# Redesigning a nanobody against a DUF732 protein

The target was a DUF732 domain-containing protein from Actinomycetes.

Target sequence, possibly a single domain: MRRHATTVAVLLAAGLALAGCSNSSDTADAKPSPSKTVDKKETFLTAARAAGFKSWIEKPPSDDELADFPSEWCTALNEGHSVDWLFNEGGLYPYGTDWGTKKPEAYQLLVMGVKVYCPKHEGQVKEELRATGEY

Starting nanobody, numbered sequentially along the chain: EVQLVESGGGLVQAGGSLRLSCAASGFTISDASLYWYRQAPGKEREWVAAIMRSGLINYADSVKGRFTISRDNSKNTVYLQMNSLKPEDTAVYYCNVRKLVTDTLNERYWGQGTQVTVSS

Modelled complex:
Amino acid sequence: MRRHATTVAVLLAAGLALAGCSNSSDTADAKPSPSKTVDKKETFLTAARAAGFKSWIEKPPSDDELADFPSEWCTALNEGHSVDWLFNEGGLYPYGTDWGTKKPEAYQLLVMGVKVYCPKHEGQVKEELRATGEY
Amino acid sequence: EVQLVESGGGLVQAGGSLRLSCAASGFTISDASLYWYRQAPGKEREWVAAIMRSGLINYADSVKGRFTISRDNSKNTVYLQMNSLKPEDTAVYYCNVRKLVTDTLNERYWGQGTQVTVSS
């Protein structure tokens, strides 16, 4: 029902988009900045959600919980810590109160985060993960 | 000028409790990740507990159910409540605060540590 009907209204106003004005003056300023608005957080979250992890079907992490991890991973990698340290002594295995990951999922997620946040570590991280036999 | 000062350590009998505090000055902890680490003699420093920026709280398996991390933003302080202490919990406990300084990196601050000794 609400499909359209009537709504009208206000379009009123309609041209919402009308617009015109709104369309023209904002376009130059309001739009996502073409330069670095590549939001690394959003890029990472999009990739993580697209992975389709089975562990997240019933209990997915929130965006904020998931976004906690990539900057922490990159900081530790910059200081010379290994992936094994990240996921054990470092306390940076990706899981939360009501959600988790299986190791293969966590490994993929780590690579996604590193690729976006600290790509200079991507090669070494992949090499370490392949050595586990589970990447 | 950033400073973290831990307090609340001491000597306690096994089964006892202690509450550690870590007071921060020079920056606000409300949007930071908050960590406790510990280091026993002859061992590497190991993670104990965290409150991440989202509010997510995690614990090392060895302390789950016994330790509780918390914060009071109005006092700019993070806490570690330690219950059912065991001799294996004997260590210097370090507060660690991590605050984003770029979109990809954290600046990390450490306290000087506070000694916890659990006698059997």

All structures and binding effects here were predicted by computer, and none is an experimental finding.

Step 1. In the binder's CDR2 loop, arginine 53 went to isoleucine and asparagine 58 to glutamine. Arg53 had grazed the target's Asp68, Ser71 and Glu72, while Asn58 had hydrogen-bonded to its Tyr95 backbone. Predicted binding went down sharply. Gln58 kept that bond, but the binder's Asn106 lost two hydrogen bonds. Removing a positive charge beside an acidic surface may also have hurt.

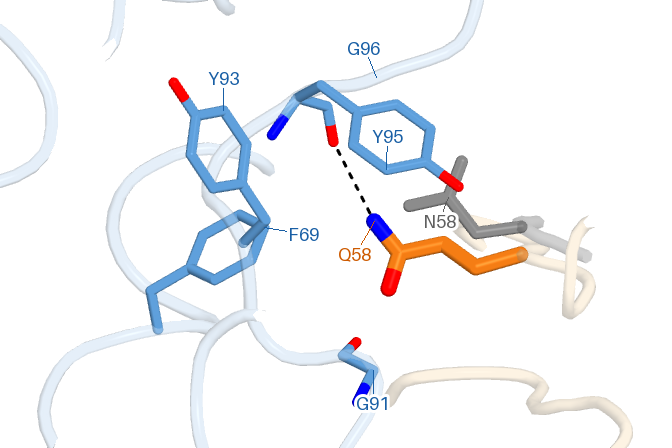
Asparagine 58 (old side chain, gray) to glutamine (new, orange), near target Phe69, Tyr93 and Tyr95 (blue). Here and below, any dashes link polar atoms that lie close in one sampled model; a bond that most other predictions lack is treated as absent in the text.

Step 2. With the starting design still the reference, methionine 52 went to lysine in CDR2, and threonine 104 to asparagine and asparagine 106 to histidine in CDR3. On the target, Met52 had rested against Asp68 and Phe69, Thr104 against Lys40 and Tyr117, and Asn106 had hydrogen-bonded to Ser71 and Thr75. In this binder, the trio reduced modelled binding. Asn104 bonded to the Tyr117 backbone, but Lys52 lost Phe69 and His106 kept only a hydrogen bond to Thr75, losses that probably outweighed the gain.

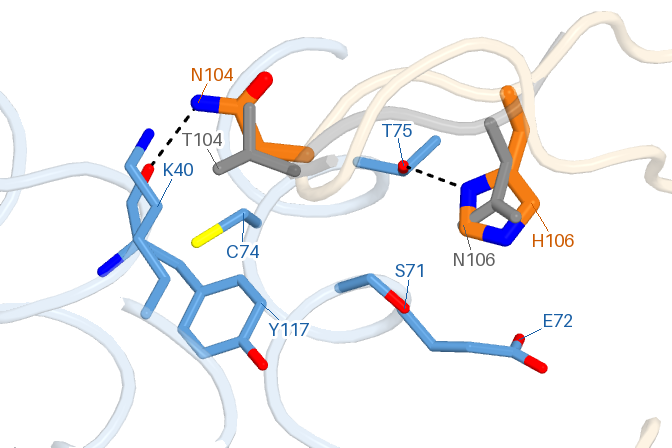
Threonine 104 to asparagine and asparagine 106 to histidine, near target Ser71, Thr75 and Tyr117.

Step 3. Methionine 52, which lay against target Asp68 and Phe69, went to asparagine, and CDR2's tyrosine 59, which brushed target Tyr95, to leucine. The prediction was much weaker binding than the reference. The complex could not be placed reliably, though a short polar side chain plausibly suited Phe69's ring less than methionine did.

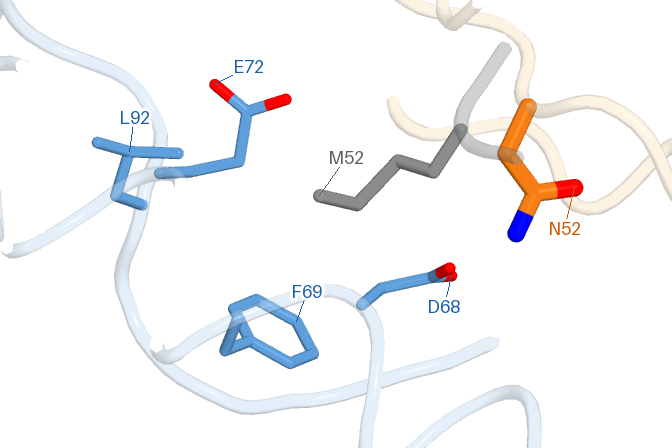
Methionine 52 to asparagine, overlaid on the reference pose near target Asp68 and Phe69.

Step 4. Leucine 56 went to phenylalanine, tyrosine 59 to glutamine and asparagine 106 to valine. On the target, CDR2's Leu56 had touched Glu65, Phe69 and Gly96, Tyr59 had brushed Tyr95, and Asn106 had held Ser71 and Thr75. The computed effect on binding was strongly negative. No dependable arrangement emerged, but valine's inability to form side-chain hydrogen bonds was one possible cause.

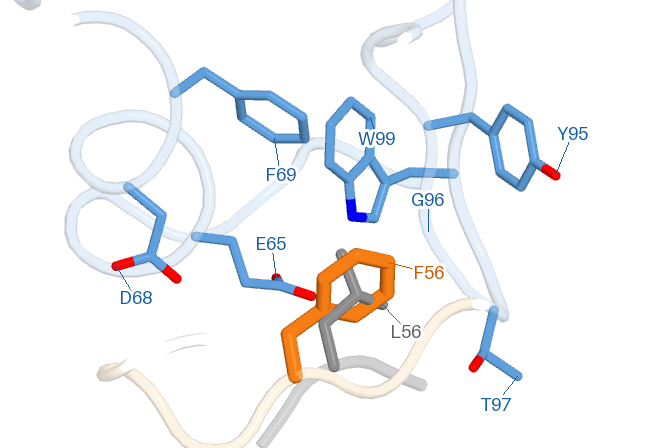
Leucine 56 to phenylalanine, near target Glu65, Phe69 and Gly96.

Step 5. Serine 33 went to tyrosine in CDR1, with aspartate 103 to lysine and arginine 108 to valine in CDR3. Ser33 had hydrogen-bonded to target Glu72, Asp103 had skimmed target Lys40, and Arg108 had formed a salt bridge with target Glu79. Adding these changes was expected to make binding far weaker. The geometry was uncertain, leaving crowding, repulsion from Lys40 and the missing salt bridge all as candidates.

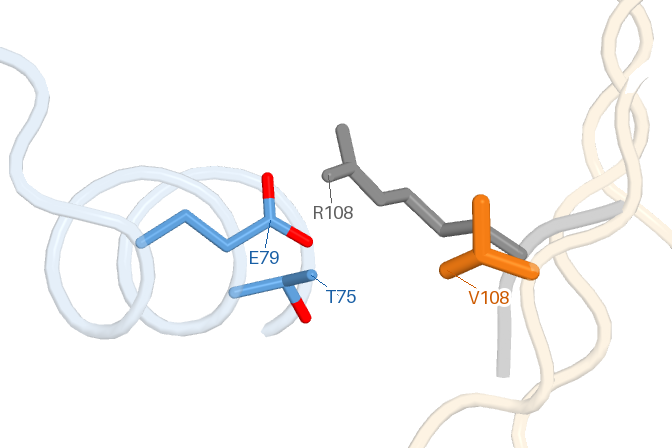
Arginine 108 to valine, overlaid on the reference pose near target Thr75 and Glu79.

Step 6. Leucine 56, beside target Glu65, Phe69 and Gly96, went to isoleucine, and asparagine 106, bonded to target Ser71 and Thr75, to lysine. The pair made predicted binding much weaker. Ile56 kept the same neighbours, and Lys106 gained a salt bridge to target Glu72 while retaining only its backbone hydrogen bond to Thr75. Charge pairing apparently could not replace asparagine's precise bonds.

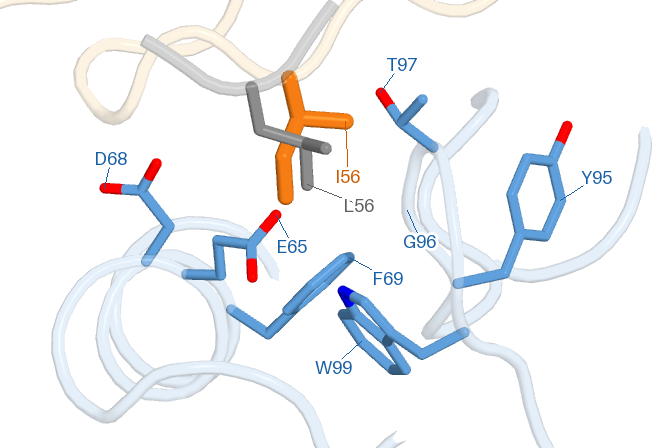
Leucine 56 to isoleucine, near target Glu65, Phe69 and Gly96.

Step 7. CDR2's isoleucine 57 went to threonine and aspartate 103 to valine. Both had made only glancing contact, the first with target Thr97, the second with Lys40 and Tyr117. Modelled binding went down. Val103 leaned on target Thr37 and Lys40, and Thr57 found no lasting partner. Framework Trp47 lost its backbone hydrogen bond to target Glu89, a possible reason for the drop.

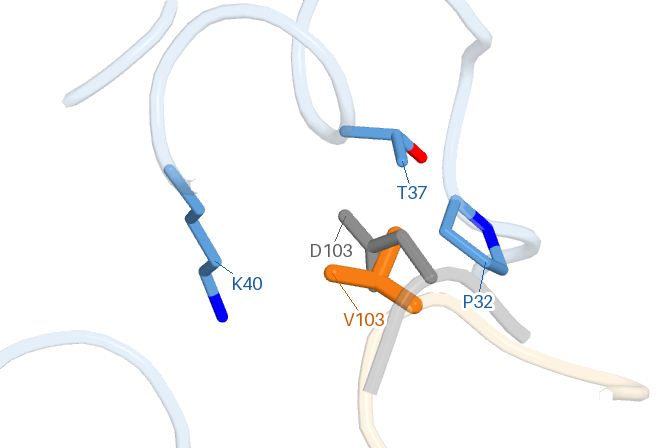
Aspartate 103 to valine, near target Thr37 and Lys40.

Step 8. CDR1's tyrosine 35, lightly touching target Glu72 and Leu92, went to leucine, and threonine 104, against target Lys40 and Tyr117, to proline. In this binder, the pair greatly reduced predicted binding. Leu35 made no steady contact and Pro104 only grazed the target. Leucine may have been too short, or proline too restrictive for the loop.

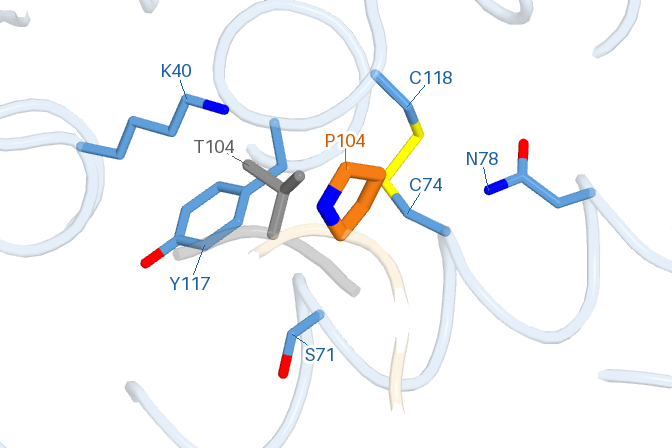
Threonine 104 to proline, near target Lys40, Ser71 and Tyr117.

Step 9. Within CDR3, aspartate 103 went to threonine, leucine 105 to valine and asparagine 106 to phenylalanine. On the target, Asp103 had skimmed Lys40, Leu105 had brushed Ser71, Thr75 and Asn78, and Asn106 had bonded to Ser71 and Thr75. Computed binding was greatly weakened relative to the reference. There was no trustworthy structure, but replacing a hydrogen-bonding amide with a bulky ring was a likely contributor.

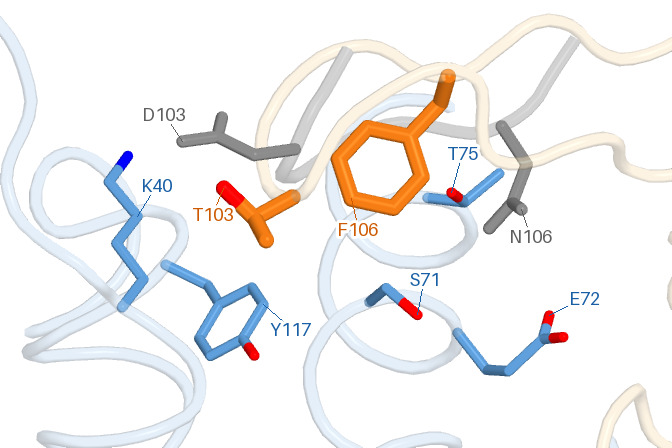
Asparagine 106 to phenylalanine and aspartate 103 to threonine, near target Lys40, Ser71 and Thr75.

Step 10. Arginine 53 went to glycine, serine 54 to tyrosine and threonine 104 to glutamine. Arg53 had grazed target Asp68, Ser54 had hydrogen-bonded to it through both backbone and side chain, and Thr104 had touched target Lys40 and Tyr117. The predicted effect on binding was heavily negative. The binder found no convincing position, perhaps because tyrosine could not fit where serine had.

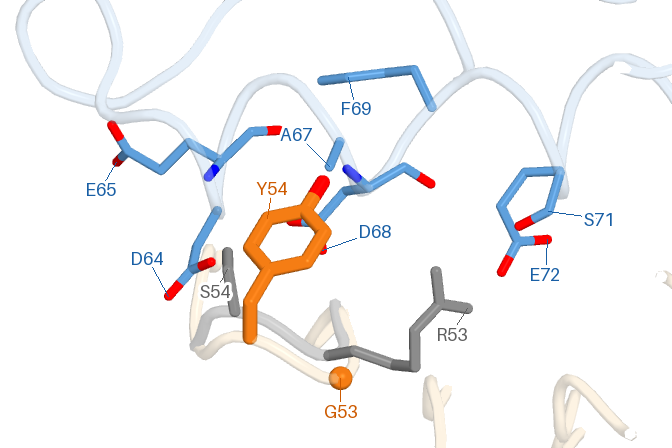
Serine 54 to tyrosine and arginine 53 to glycine, overlaid on the reference pose near target Asp64 and Asp68.

Step 11. Leucine 56, against target Glu65, Phe69 and Gly96, went to glutamine, and leucine 105, loosely beside target Ser71, Thr75 and Asn78, to asparagine. Adding these changes was expected to make binding tighter, and the variant became the reference. Gln56 hydrogen-bonded to the target's Asp68, Trp99 and Glu65 backbone, while Asn105 stayed peripheral. The new bonds probably helped, although neither change was tested alone.

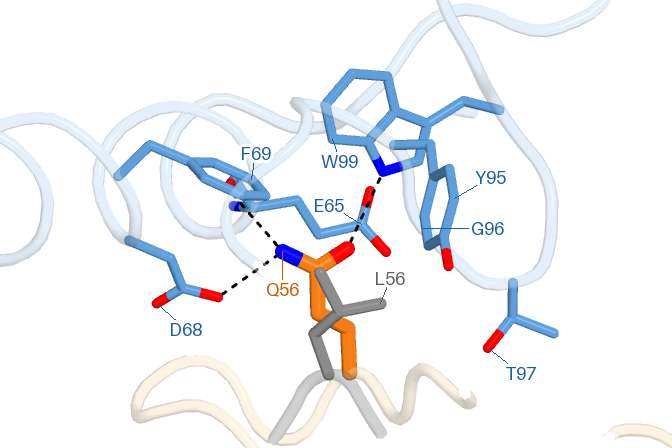
Leucine 56 to glutamine, near target Glu65, Asp68 and Trp99.

Step 12. Tyrosine 35, now hydrogen-bonded to target Glu72, went to phenylalanine, and threonine 104, resting on target Tyr117, to serine. The pair made modelled binding stronger and was carried forward. Phe35 settled against target Leu92, Ser104 bonded to the Tyr117 backbone, and binder Arg53 gained a salt bridge to Glu72. Compared with step 8, keeping a ring at 35 and a hydroxyl at 104 may have mattered.

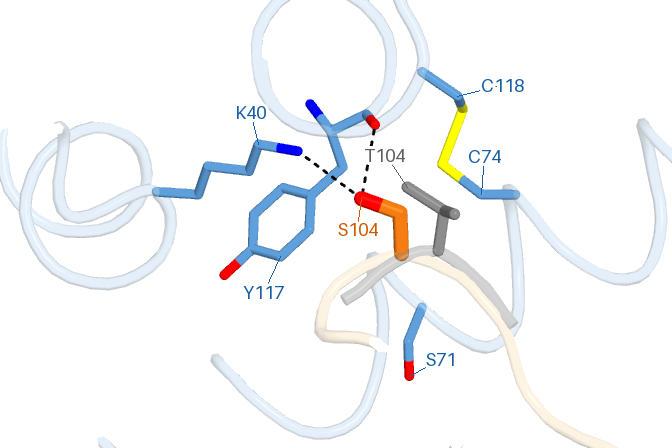
Threonine 104 to serine, near target Lys40 and Tyr117.

Step 13. Aspartate 103, by now salt-bridged to target Lys40, went to leucine, and asparagine 106, bonded to target Ser71 and Thr75, to glutamate. Predicted binding fell steeply, so the reference stood. The complex was too uncertain to read, but leucine could not pair with lysine's charge, and glutamate may have repelled target Glu72.

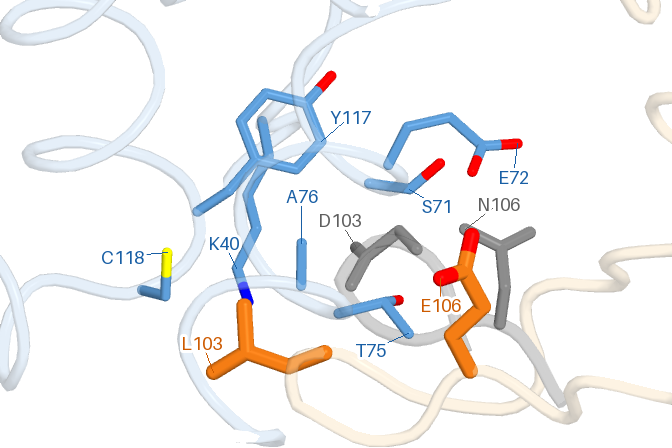
Aspartate 103 to leucine and asparagine 106 to glutamate, overlaid on the reference pose near target Lys40, Glu72 and Thr75.

Step 14. Glutamine 56 went to phenylalanine, asparagine 58 to arginine and CDR3's arginine 98 to serine. On the target, Gln56 had bonded to Glu65, Asp68 and Trp99, Asn58 to Tyr95, and Arg98 had salt-bridged Glu72. In this binder, the trio boosted computed binding, giving a new reference. Phe56 covered target Glu65, Asp68, Phe69 and Gly96, Arg58 hydrogen-bonded to the target backbone at Gly91, Tyr93 and Tyr95, and Ser98 bonded to Glu72. Arginine's reach and the ring's broad face may both have helped. Phe56 had also appeared in step 4, suggesting that the accompanying changes mattered.

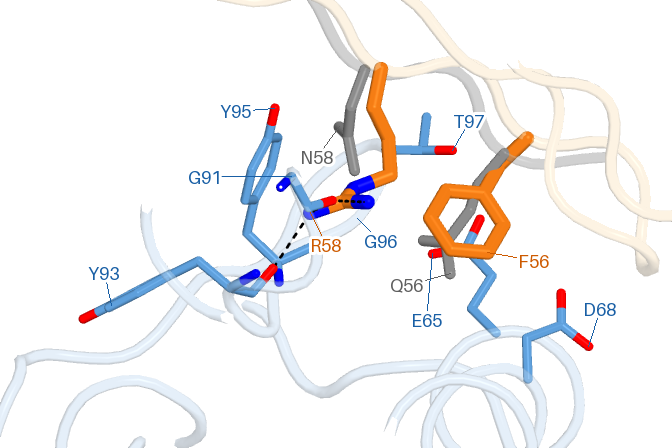
Glutamine 56 to phenylalanine and asparagine 58 to arginine, near target Glu65, Gly91, Tyr93 and Tyr95.

Step 15. Phenylalanine 35 went to histidine, CDR3's leucine 100 to histidine and aspartate 103 to glutamate. On the target, Phe35 had touched Glu72 and Leu92, Leu100 had grazed Ser71, and Asp103 had paired with Lys40. Predicted binding was essentially unchanged, and the reference stayed. His35 hydrogen-bonded to Glu72, His100 remained marginal, and Glu103 lay against target Lys40 and Tyr117 without the salt bridge. Gains and losses seemingly cancelled.

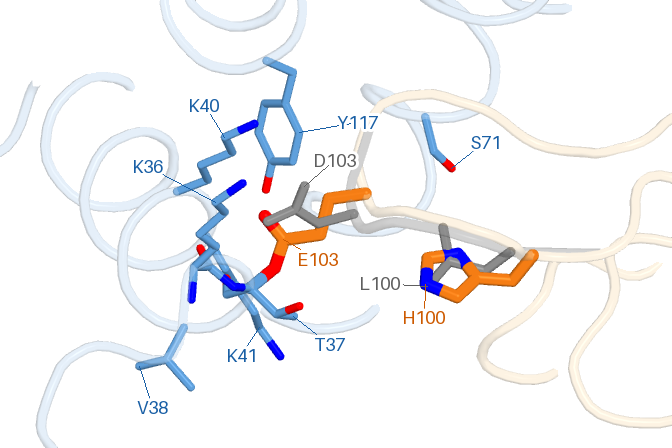
Aspartate 103 to glutamate and leucine 100 to histidine, near target Lys40, Ser71 and Tyr117.

Step 16. Tyrosine 59, whose backbone bonded to target Tyr95, went to leucine, and arginine 108, salt-bridged to target Glu72 and Glu79, to tyrosine. The modelled effect on binding was about neutral, and neither change was kept. Leu59 preserved the backbone bond, while Tyr108 lay against target Thr75 and Glu79, perhaps offsetting the lost charge pairs.

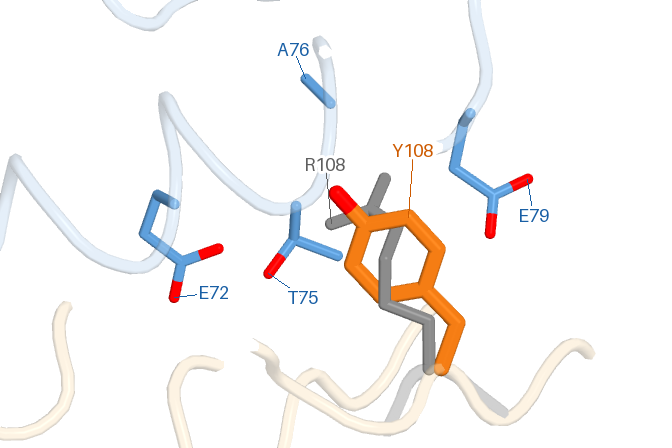
Arginine 108 to tyrosine, near target Glu72, Thr75 and Glu79.

Step 17. Serine 33 went to proline, serine 54 to tryptophan and leucine 100 to phenylalanine. The serines had hydrogen-bonded to target Glu72 and Asp68 respectively, and Leu100 had grazed target Ser71. Adding these changes was expected to make binding far weaker, and they were dropped. Pro33 scarcely reached Glu72, Trp54 touched target Asp64, Glu65 and Asp68 without hydrogen bonds, and Phe100 had no stable partner. Losing the serines' bonds was the likeliest cause.

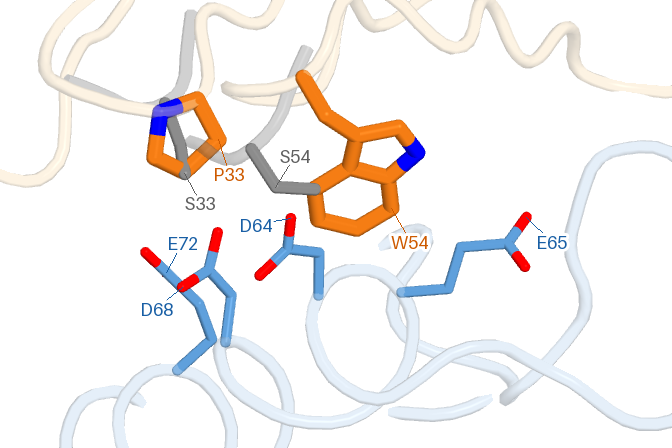
Serine 54 to tryptophan and serine 33 to proline, near target Asp64, Glu65, Asp68 and Glu72.

The best design came from step 14 and was predicted to bind far better than the start. It carried Phe35, Phe56, Arg58, Ser98, Ser104 and Asn105.

Final sequence: EVQLVESGGGLVQAGGSLRLSCAASGFTISDASLFWYRQAPGKEREWVAAIMRSGFIRYADSVKGRFTISRDNSKNTVYLQMNSLKPEDTAVYYCNVSKLVTDSNNERYWGQGTQVTVSS

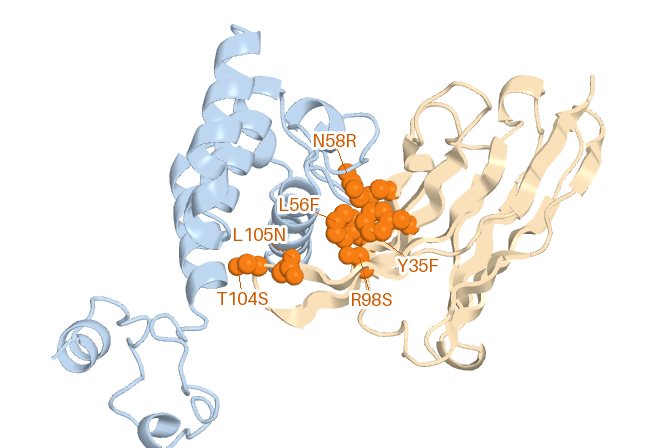
The final complex, with the target pale blue, the binder pale orange and side chains that differ from the start as orange spheres.

The predictions favored small polar side chains facing the target's acidic helix: binder Ser33 and Ser98 at Glu72, Ser54 at Asp68, and Asn106 at Ser71 and Thr75. Beside these, they favored hydrophobic packing, with binder Met52 and Phe56 on target Phe69 and Phe35 on target Leu92. The long Arg58 and framework Trp47 held the target's Glu89 to Tyr95 loop, while binder Asp103 and Ser104 offered a charge and a hydroxyl near target Lys40 and Tyr117.

Binder positions 35, 59, 100, 103 and 108 tolerated some substitutions. The predictions disfavored every variant that replaced Ser33, Met52, Ser54 or Asn106, although those changes always came with others. On that evidence, the things to avoid were bulky or rigid residues in place of those serines, polar residues at 52, and trading Asn106's hydrogen bonds for charge or hydrophobic surface.